Target, a DUF488 domain-containing protein from Deltaproteobacteria bacterium ADurb.BinA179: MPSVTATQSPIITAPLSASRHVRCDQKWLITRQGIESKELIWVPALAPSERLFKRYLGEWKGRDVEKYWPIYVEFFEEELKTKEKLDALRELWHLSSSGISVGLFCYCSSPLHCHRSLIGNFLKNHGATITEYRNLSMMMRHFQ

Starting binder, a 112-residue nanobody: EVQLVESGGGLVQAGGSLRLSCVASGIDIEDSFLAWYRQPPGNERDWVATIVGTYPLYADSVKGRFTVSRDNAKNTLYLQMNSLEPEDTATYYCWDKNEDIWGQGTLVTVSS

In silico complex, binder last:
Amino acid sequence: MPSVTATQSPIITAPLSASRHVRCDQKWLITRQGIESKELIWVPALAPSERLFKRYLGEWKGRDVEKYWPIYVEFFEEELKTKEKLDALRELWHLSSSGISVGLFCYCSSPLHCHRSLIGNFLKNHGATITEYRNLSMMMRHFQ
Amino acid sequence: EVQLVESGGGLVQAGGSLRLSCVASGIDIEDSFLAWYRQPPGNERDWVATIVGTYPLYADSVKGRFTVSRDNAKNTLYLQMNSLEPEDTATYYCWDKNEDIWGQGTLVTVSS
């Protein structure tokens, strides 16, 4: 039997601003605040919980990111163990194993301090192929 | 480049109203996660409201008194502040989560 990792379609992480440029079969908006559209499936199950989201907004954002980010990571990684998030991650895995590529989008342009990267790392540790979208034309404009 | 410029602050008596504006350039606010924060004198920056599309979320301290909105044609974020109290005195900032960009702030002073 071939391994599941040998047949997995890639999972792409990207900022929402790049969503029109990402080529994939399904586009998941993984944010606490958002709306469904014809092109984006809103999946708040993979967003920080409302409690963690409000704590981030009210207690941490606007403060020293180097202090709060490790705390945020600890809380979010515990949330990844909840039934709601595991069910969404299993659905994502099943789609990928079925040859369906999925893009995961959130608002931050940089993946550095974004939960999409935490989800990507979790899936990579389970054998998924994860790629962060890079907009080469925007990078080239930086040099002009 | 990406810029956010707040305006509309000033001195107002308690019970009064003000409308703040945040004009964006270099980004399209229609696709943005936008927020208002405020920094009271000598204190840390506190969250006030966020808006995505037409769906706002508010801090408990301002619910029912403040309304966040946007005008995509003018690329402008608004904060309507009613029933102002001295505790609302702060420098108000707009923030774009997508690029992690802050405006310069606009001062609101609420006198008793």
């Amino acid at each position: 039997m071939p391994s599941v990792t040998a047949t997995q379609s890639p999972i792409i992480t990207a900022p929402l601003s790049a969503s029109r440029h990402v080529r994939c079969d399904q586009k998941w908006l993984i944010t606490r605040q958002g709306i469904e559209s014809k092109e984006l499936i809103w999946v708040p199950a993979l967003a920080p919980s409302e409690r963690l989201f409000k704590r981030y907004l009210g207690e941490w954002k606007g403060r020293d990111v180097e202090k709060y980010w490790p705390i945020y990571v600890e809380f979010f990684e515990e949330e990844l163990k909840t039934k709601e998030k595991l069910d969404a991650l299993r659905e994502l895995w099943h789609l990928s194993s079925s040859g369906i590529s999925v893009g995961l989008f959130c608002y931050c342009s940089s993946p550095l301090h974004c939960h999409r990267s935490l989800i990507g790392n979790f899936l990579k540790n389970h054998g998924a192929t994860i790629t962060e979208y890079r907009n080469l034309s925007m990078m080239m404009r930086h040099f002009q | 480049e990406v810029q956010l410029v707040e305006s509309g602050g000033g001195l107002v008596q308690a019970g009064g109203s003000l409308r703040l504006s945040c004009v964006a350039s270099g980004i399209d606010i229609e696709d943005s996660f936008l927020a208002w924060y405020r920094q009271p004198p000598g204190n840390e920056r506190d969250w006030v409201a966020t808006i995505v599309g037409t769906y706002p979320l508010y801090a408990d301290s301002v619910k029912g008194r403040f309304t966040v909105s946007r005008d995509n044609a003018k690329n402008t974020l608004y904060l309507q502040m009613n029933s102002l109290e001295p505790e609302d005195t702060a420098t108000y900032y707009c923030w774009d989560k997508n690029e992690d960009i802050w405006g310069q702030g606009t001062l609101v002073t609420v006198s008793s």

Residues are numbered sequentially along each chain. The site comprised helical target residues, including F53, K54 and L57, and loops bearing Q33, K61 to R63 and Y107 to S109. The binder's CDR1 and CDR2 met the area around target Q33, F53 and Y107, its CDR3 reached K61 and S109, and its framework lay against L57, K61 and R63. All structures and outcomes described here are computed predictions, unverified by experiment.

The first design combined P56T and L57K in CDR2, where P56 had grazed target Q33 and binder L57 had rested against target Q33, F53 and K54. Relative to the starting design, it was predicted to bind far worse. No reliable pose emerged, but the new lysine may have been repelled by target K54.

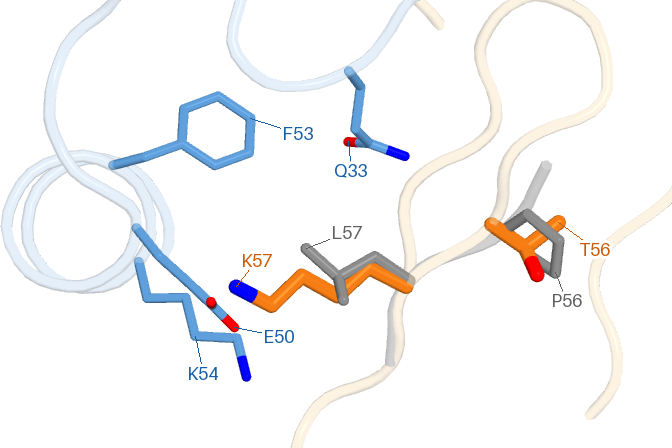
L57K and P56T overlaid on the earlier pose, with old side chains in gray, new ones in orange and target Q33, E50, F53 and K54 in blue. The close-ups each come from a single predicted structure, whose polar contacts are dashed; a bond that most other predictions lack is treated as absent in the text.

D100N altered a CDR3 aspartate that had formed a salt bridge with target K61. When it was introduced into the starting design, predicted binding was greatly weakened. The binder could not be placed with confidence. Because asparagine is similar in size but neutral, the charge was probably what mattered.

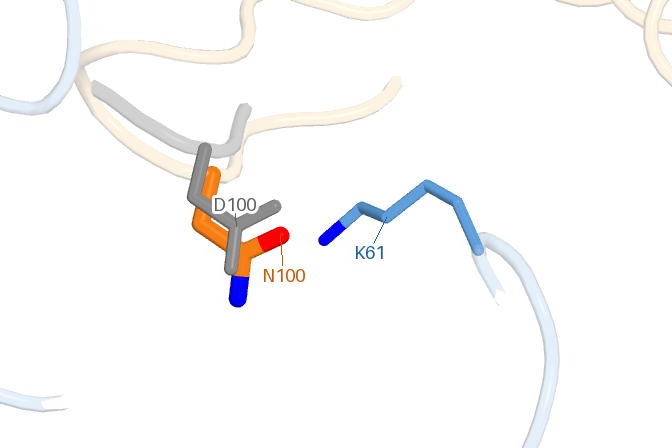
D100N overlaid on the earlier pose beside target K61.

Y55N replaced a CDR2 tyrosine whose backbone had hydrogen-bonded to target Q33. The substitution was judged a gain for predicted binding and was carried forward. N55 kept that bond and added one to the backbone of target G34, suggesting that a short amide suited this loop.

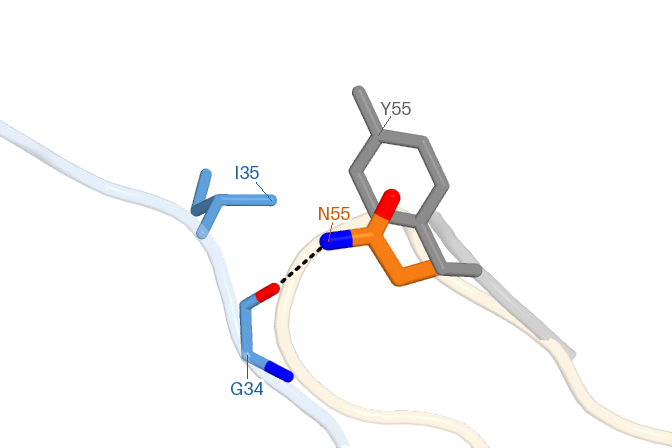
Y55N beside target G34 and I35.

Next came F33L in CDR1 with L57T. Both old residues had contacted target Q33 and F53, and F33 also Y107. Against the best design so far, the pair was predicted to be about equivalent and was not kept. L33 retained only target Y107, T57 hydrogen-bonded to target Q33, and binder D31 reached target L16. These new contacts may have offset the reduced packing and the hydrogen bonds lost by binder T50 and N55.

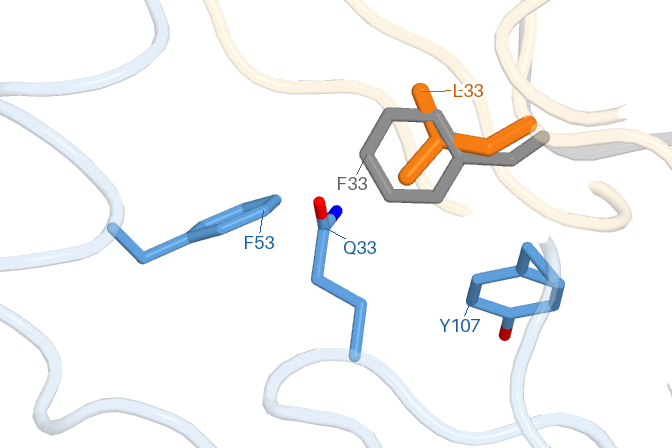
F33L with target Q33, F53 and Y107.

D31E and F33I changed CDR1, where D31 had brushed target L16 and Y107, and F33 had sat against Q33, F53 and Y107. Relative to the best design so far, this one was expected to bind far worse. Its pose was uncertain. A branched isoleucine may have fitted poorly among the aromatic rings, although D31E could also have contributed.

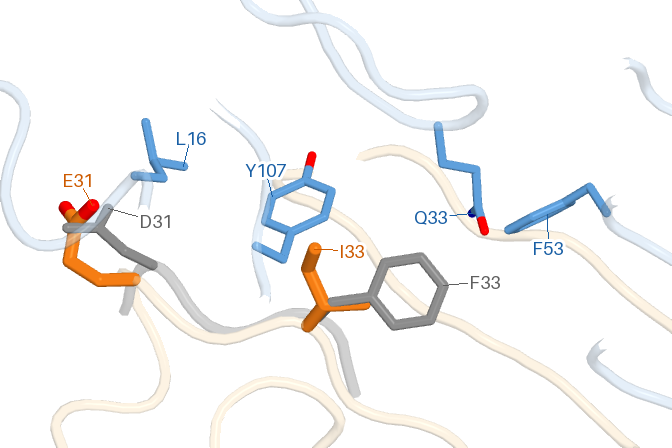
D31E and F33I overlaid on the earlier pose with target L16, Q33, F53 and Y107.

V52I in CDR2 was paired with N98Y in CDR3. V52 had touched target Q33 and Y107, while N98 had lain against Y107 and hydrogen-bonded to it and to S109. With both substitutions, modelled binding was greatly weakened. No dependable pose was found, perhaps because the larger side chains crowded target Y107.

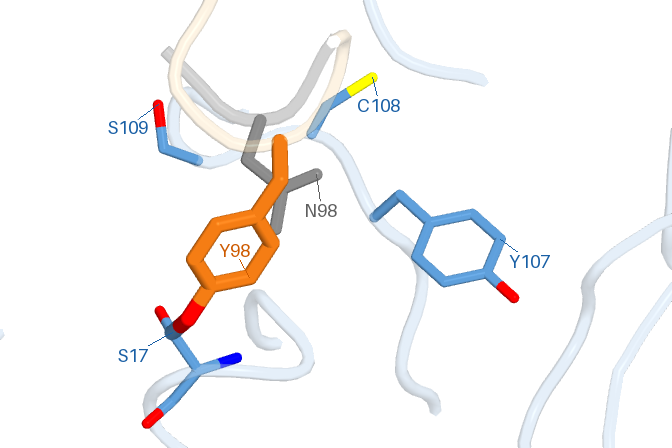
N98Y with target S17, Y107, C108 and S109.

L57D and K97R followed. Binder L57 had contacted target Q33 and F53, and K97 in CDR3 had contacted target C108. The pair represented a predicted gain and was retained alongside Y55N. D57 formed a salt bridge with target K54, despite lying near the like-charged target E50, while R97 settled against target F53 and binder W102 against G62. These contacts apparently outweighed the hydrogen bonds lost to target Q33, though neither substitution could be credited alone.

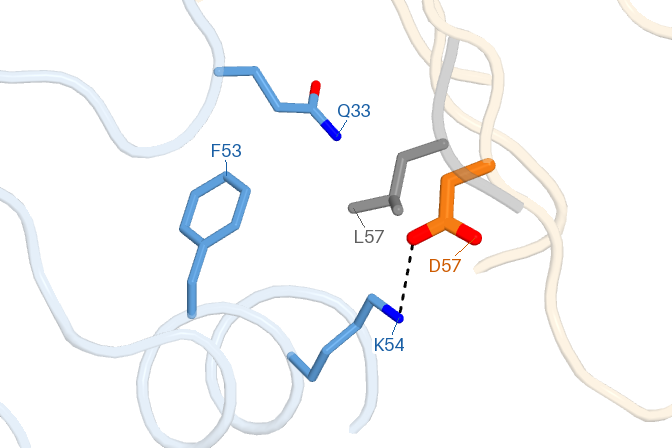
L57D with target Q33, F53 and K54.

F33D and V52A altered two binder residues that had both leaned on target Y107, with F33 also meeting F53 and V52 meeting Q33. Against the best design so far, predicted binding was far weaker. No reliable pose remained, plausibly because a charge and a smaller side chain removed hydrophobic cover from the target's rings.

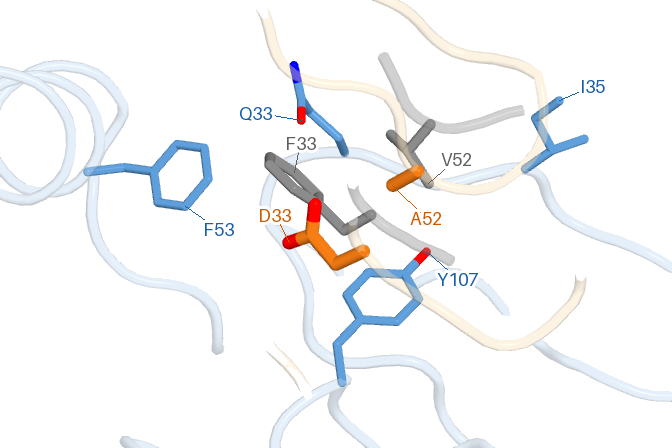
F33D and V52A with target Q33, I35, F53 and Y107.

R97L and N98D changed adjacent CDR3 residues. R97 had touched target F53, and N98 had engaged target Y107 and S109. Relative to the best design so far, the pair was predicted to bind far worse. Its contacts could not be assigned with confidence, but the loop's shift toward negative charge was one possible cause.

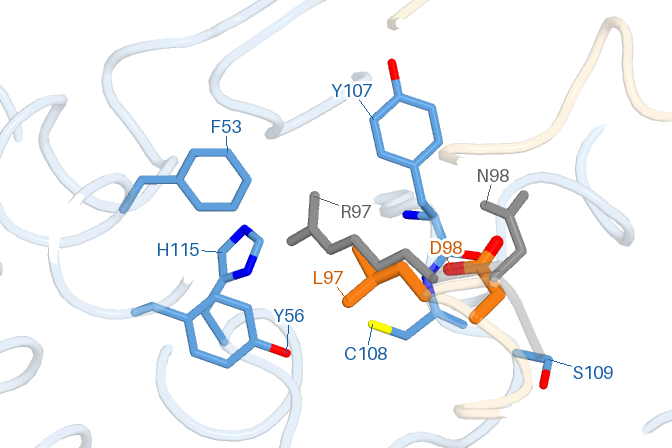
R97L and N98D overlaid on the earlier pose near target F53, Y56, Y107, C108 and S109.

T50D replaced a CDR2 threonine that had rested on target L57. Its introduction greatly weakened predicted binding. D50 only skimmed target Q33 and L57. Binder F33 and W95 now met that leucine, while binder W47 and W102 lost target K54 and G62, respectively. The likely cost was placing an unpaired charge beside a hydrophobic side chain.

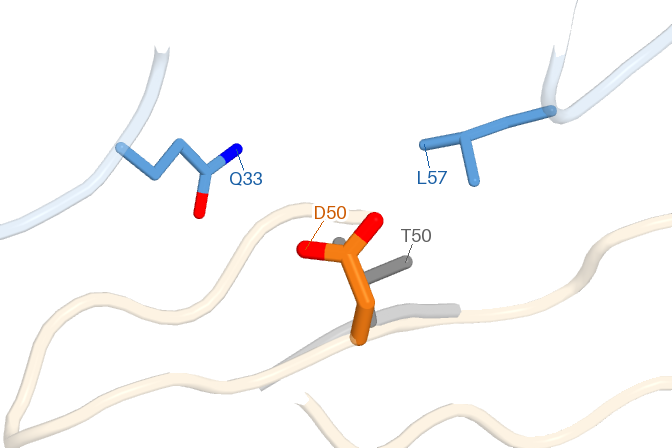
T50D with target Q33 and L57.

E99D shortened a CDR3 side chain that had hydrogen-bonded to target S109. It was judged a loss for predicted binding. D99 kept the hydrogen bond, so the contacts did not explain the result.

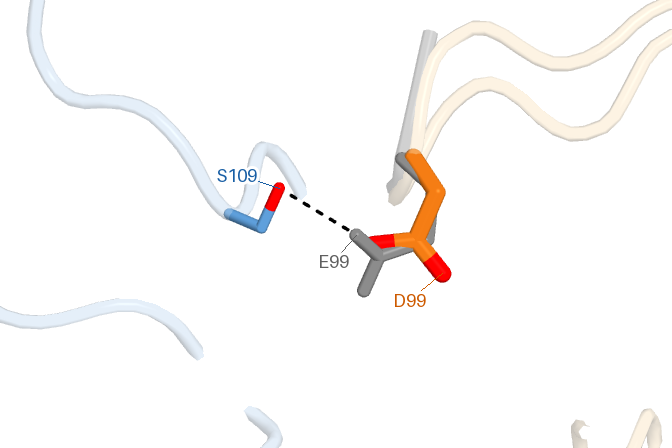
E99D beside target S109.

D57K reversed the charge of the binder residue that had paired with target K54 near target E50. Against the best design so far, computed binding was far weaker. K57 formed a salt bridge with E50 and touched target Q33, and other CDR2 contacts appeared, but binder positions 47 and 57 both lost K54. Complementing that target lysine seemed to matter more than complementing the glutamate.

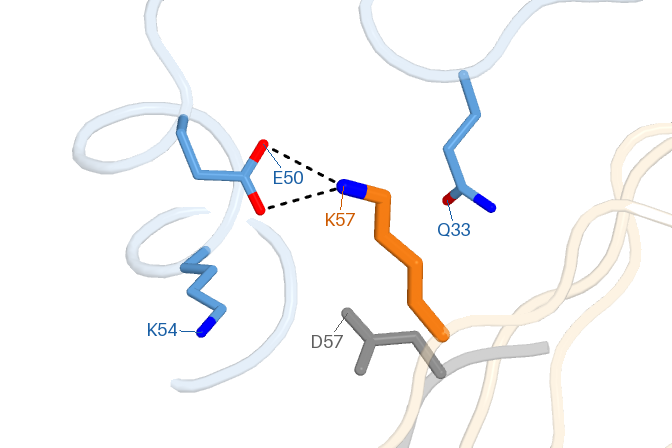
D57K with target Q33, E50 and K54.

N55D was combined with N98M. Binder N55 had by then only grazed target Q33 and G34, whereas N98 had held target Y107 and S109. Relative to the best design so far, this design was expected to bind far worse. M98 kept those contacts and added target S17, and the D55 backbone bonded to target Q33, although binder R45 lost its hydrogen bond to target R63. The contacts offered no clear reason for so large a loss.

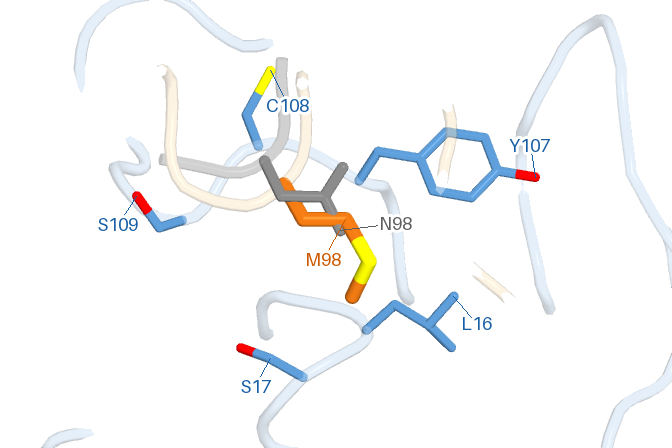
N98M with target L16, S17, Y107, C108 and S109.

D57F and R97E replaced the binder's partners for target K54 and F53, respectively. When both were introduced, predicted binding was greatly weakened. The pose was unresolved, and either removal of the salt bridge or charge reversal in CDR3 could have been responsible.

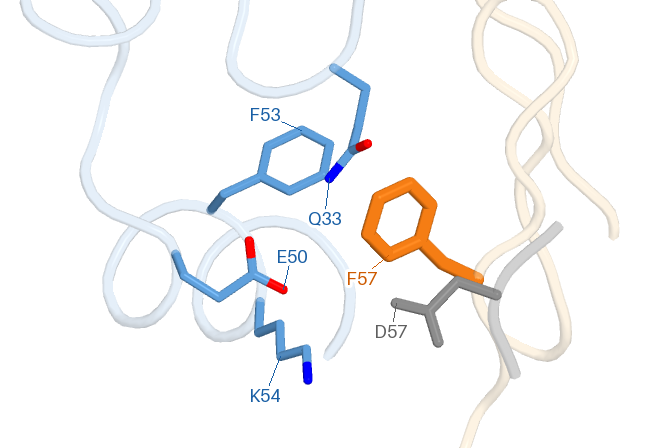
D57F with target Q33, E50, F53 and K54.

S32N in CDR1 and P56T in CDR2 changed residues that had made no persistent target contact. Together they amounted to a predicted gain and were carried forward. Neither new residue held the target steadily, but their neighbours D31 and N55 gained contact with target I35 and Q33, respectively, while binder R45 lost its bond to target R63. An indirect effect on loop shape was plausible. The result also pointed to L57K as the likelier liability in the first design.

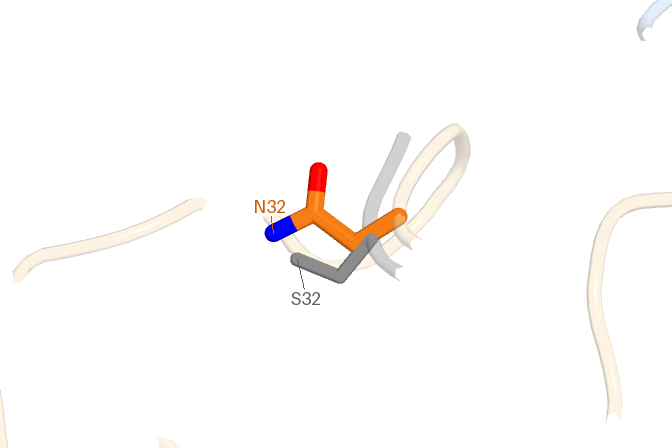
S32N, with no target residue near enough to be drawn.

N98I and D100W altered CDR3, where N98 had engaged target Y107 and S109, and D100 had paired with target K61. Against the new best design so far, predicted binding was far weaker. No trustworthy pose was obtained. As with D100N, losing the charge opposite K61 probably hurt, although the share due to N98I was unknown.

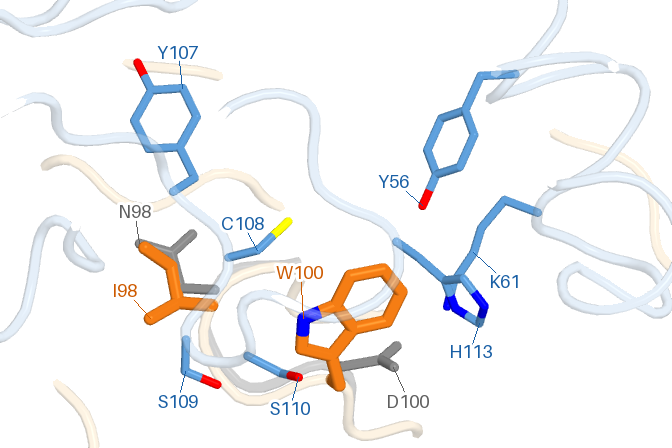
N98I and D100W overlaid on the earlier pose near target Y56, K61, Y107, C108 and S109.

N55T came with R97Y. Binder N55 had contacted target Q33, and R97 had lain across target F53, Y107 and C108. Relative to the best design so far, the pair was predicted to bind worse. Y97 kept those partners and added target Y56, but T55 scarcely reached Q33 and binder W47 lost target K54. The extra packing may not have made up for these losses or for the missing positive charge.

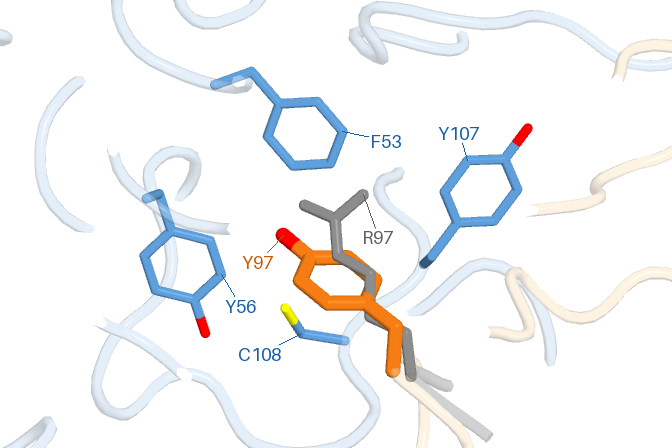
R97Y with target F53, Y56, Y107 and C108.

T50G and D57V changed CDR2, where T50 had lightly touched target L57 and D57 had paired with target K54. The combination was judged a loss for predicted binding. G50 made no lasting contact, binder W95 reached target L57, and V57 lay against K54. Nonpolar contact was probably a poor replacement for the salt bridge, though glycine may also have loosened the backbone.

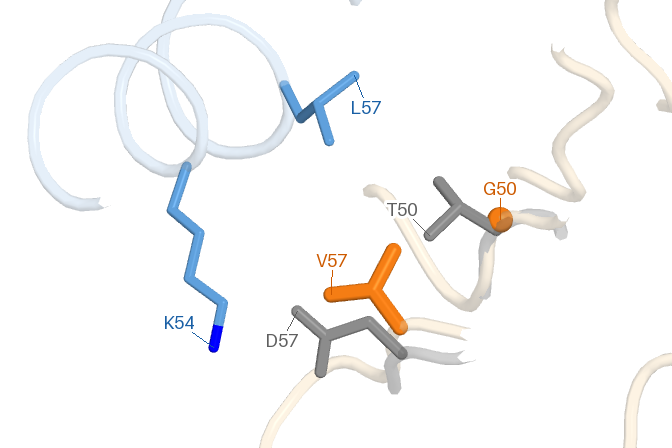
T50G and D57V with target K54 and L57.

The best design overall carried S32N, Y55N, P56T, L57D and K97R. It was predicted to bind far better than the starting design, with a confidently modelled interface.

Final sequence: EVQLVESGGGLVQAGGSLRLSCVASGIDIEDNFLAWYRQPPGNERDWVATIVGTNTDYADSVKGRFTVSRDNAKNTLYLQMNSLEPEDTATYYCWDRNEDIWGQGTLVTVSS

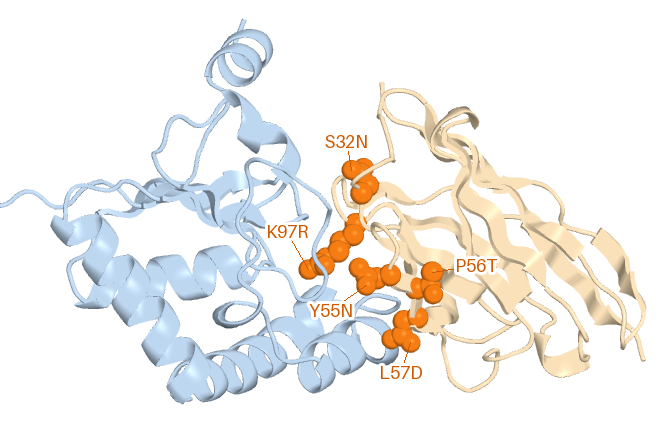
The final complex, with the target in pale blue, the binder in pale orange and side chains that differ from the start as orange spheres.

The predictions favored acidic binder residues opposite the target's basic ones: D57 facing K54 and D100 facing K61, each supported by a single substitution. Framework E44 and D46 likewise paired with target R63, and Y37, W47, W95 and W102 of the binder covered the stretch from target K54 to G62, although none of these was varied. Around target F53 and Y107, the preferred binder residues were an aromatic F33, a compact hydrophobic V52, a long cationic R97, and N98, whose backbone bonded to target S109. That evidence came from paired substitutions, one of which tolerated leucine at position 33.

Elsewhere in the binder, the predictions favored a short amide at 55, threonine at 50, glutamate at 99, and N32 together with T56 just outside the contact surface. They disfavored lysine at 57, loss of the charge at 100, and aspartate at 50 or 99, and every design that replaced N98 fared far worse. Added contacts alone were an unreliable guide to predicted binding.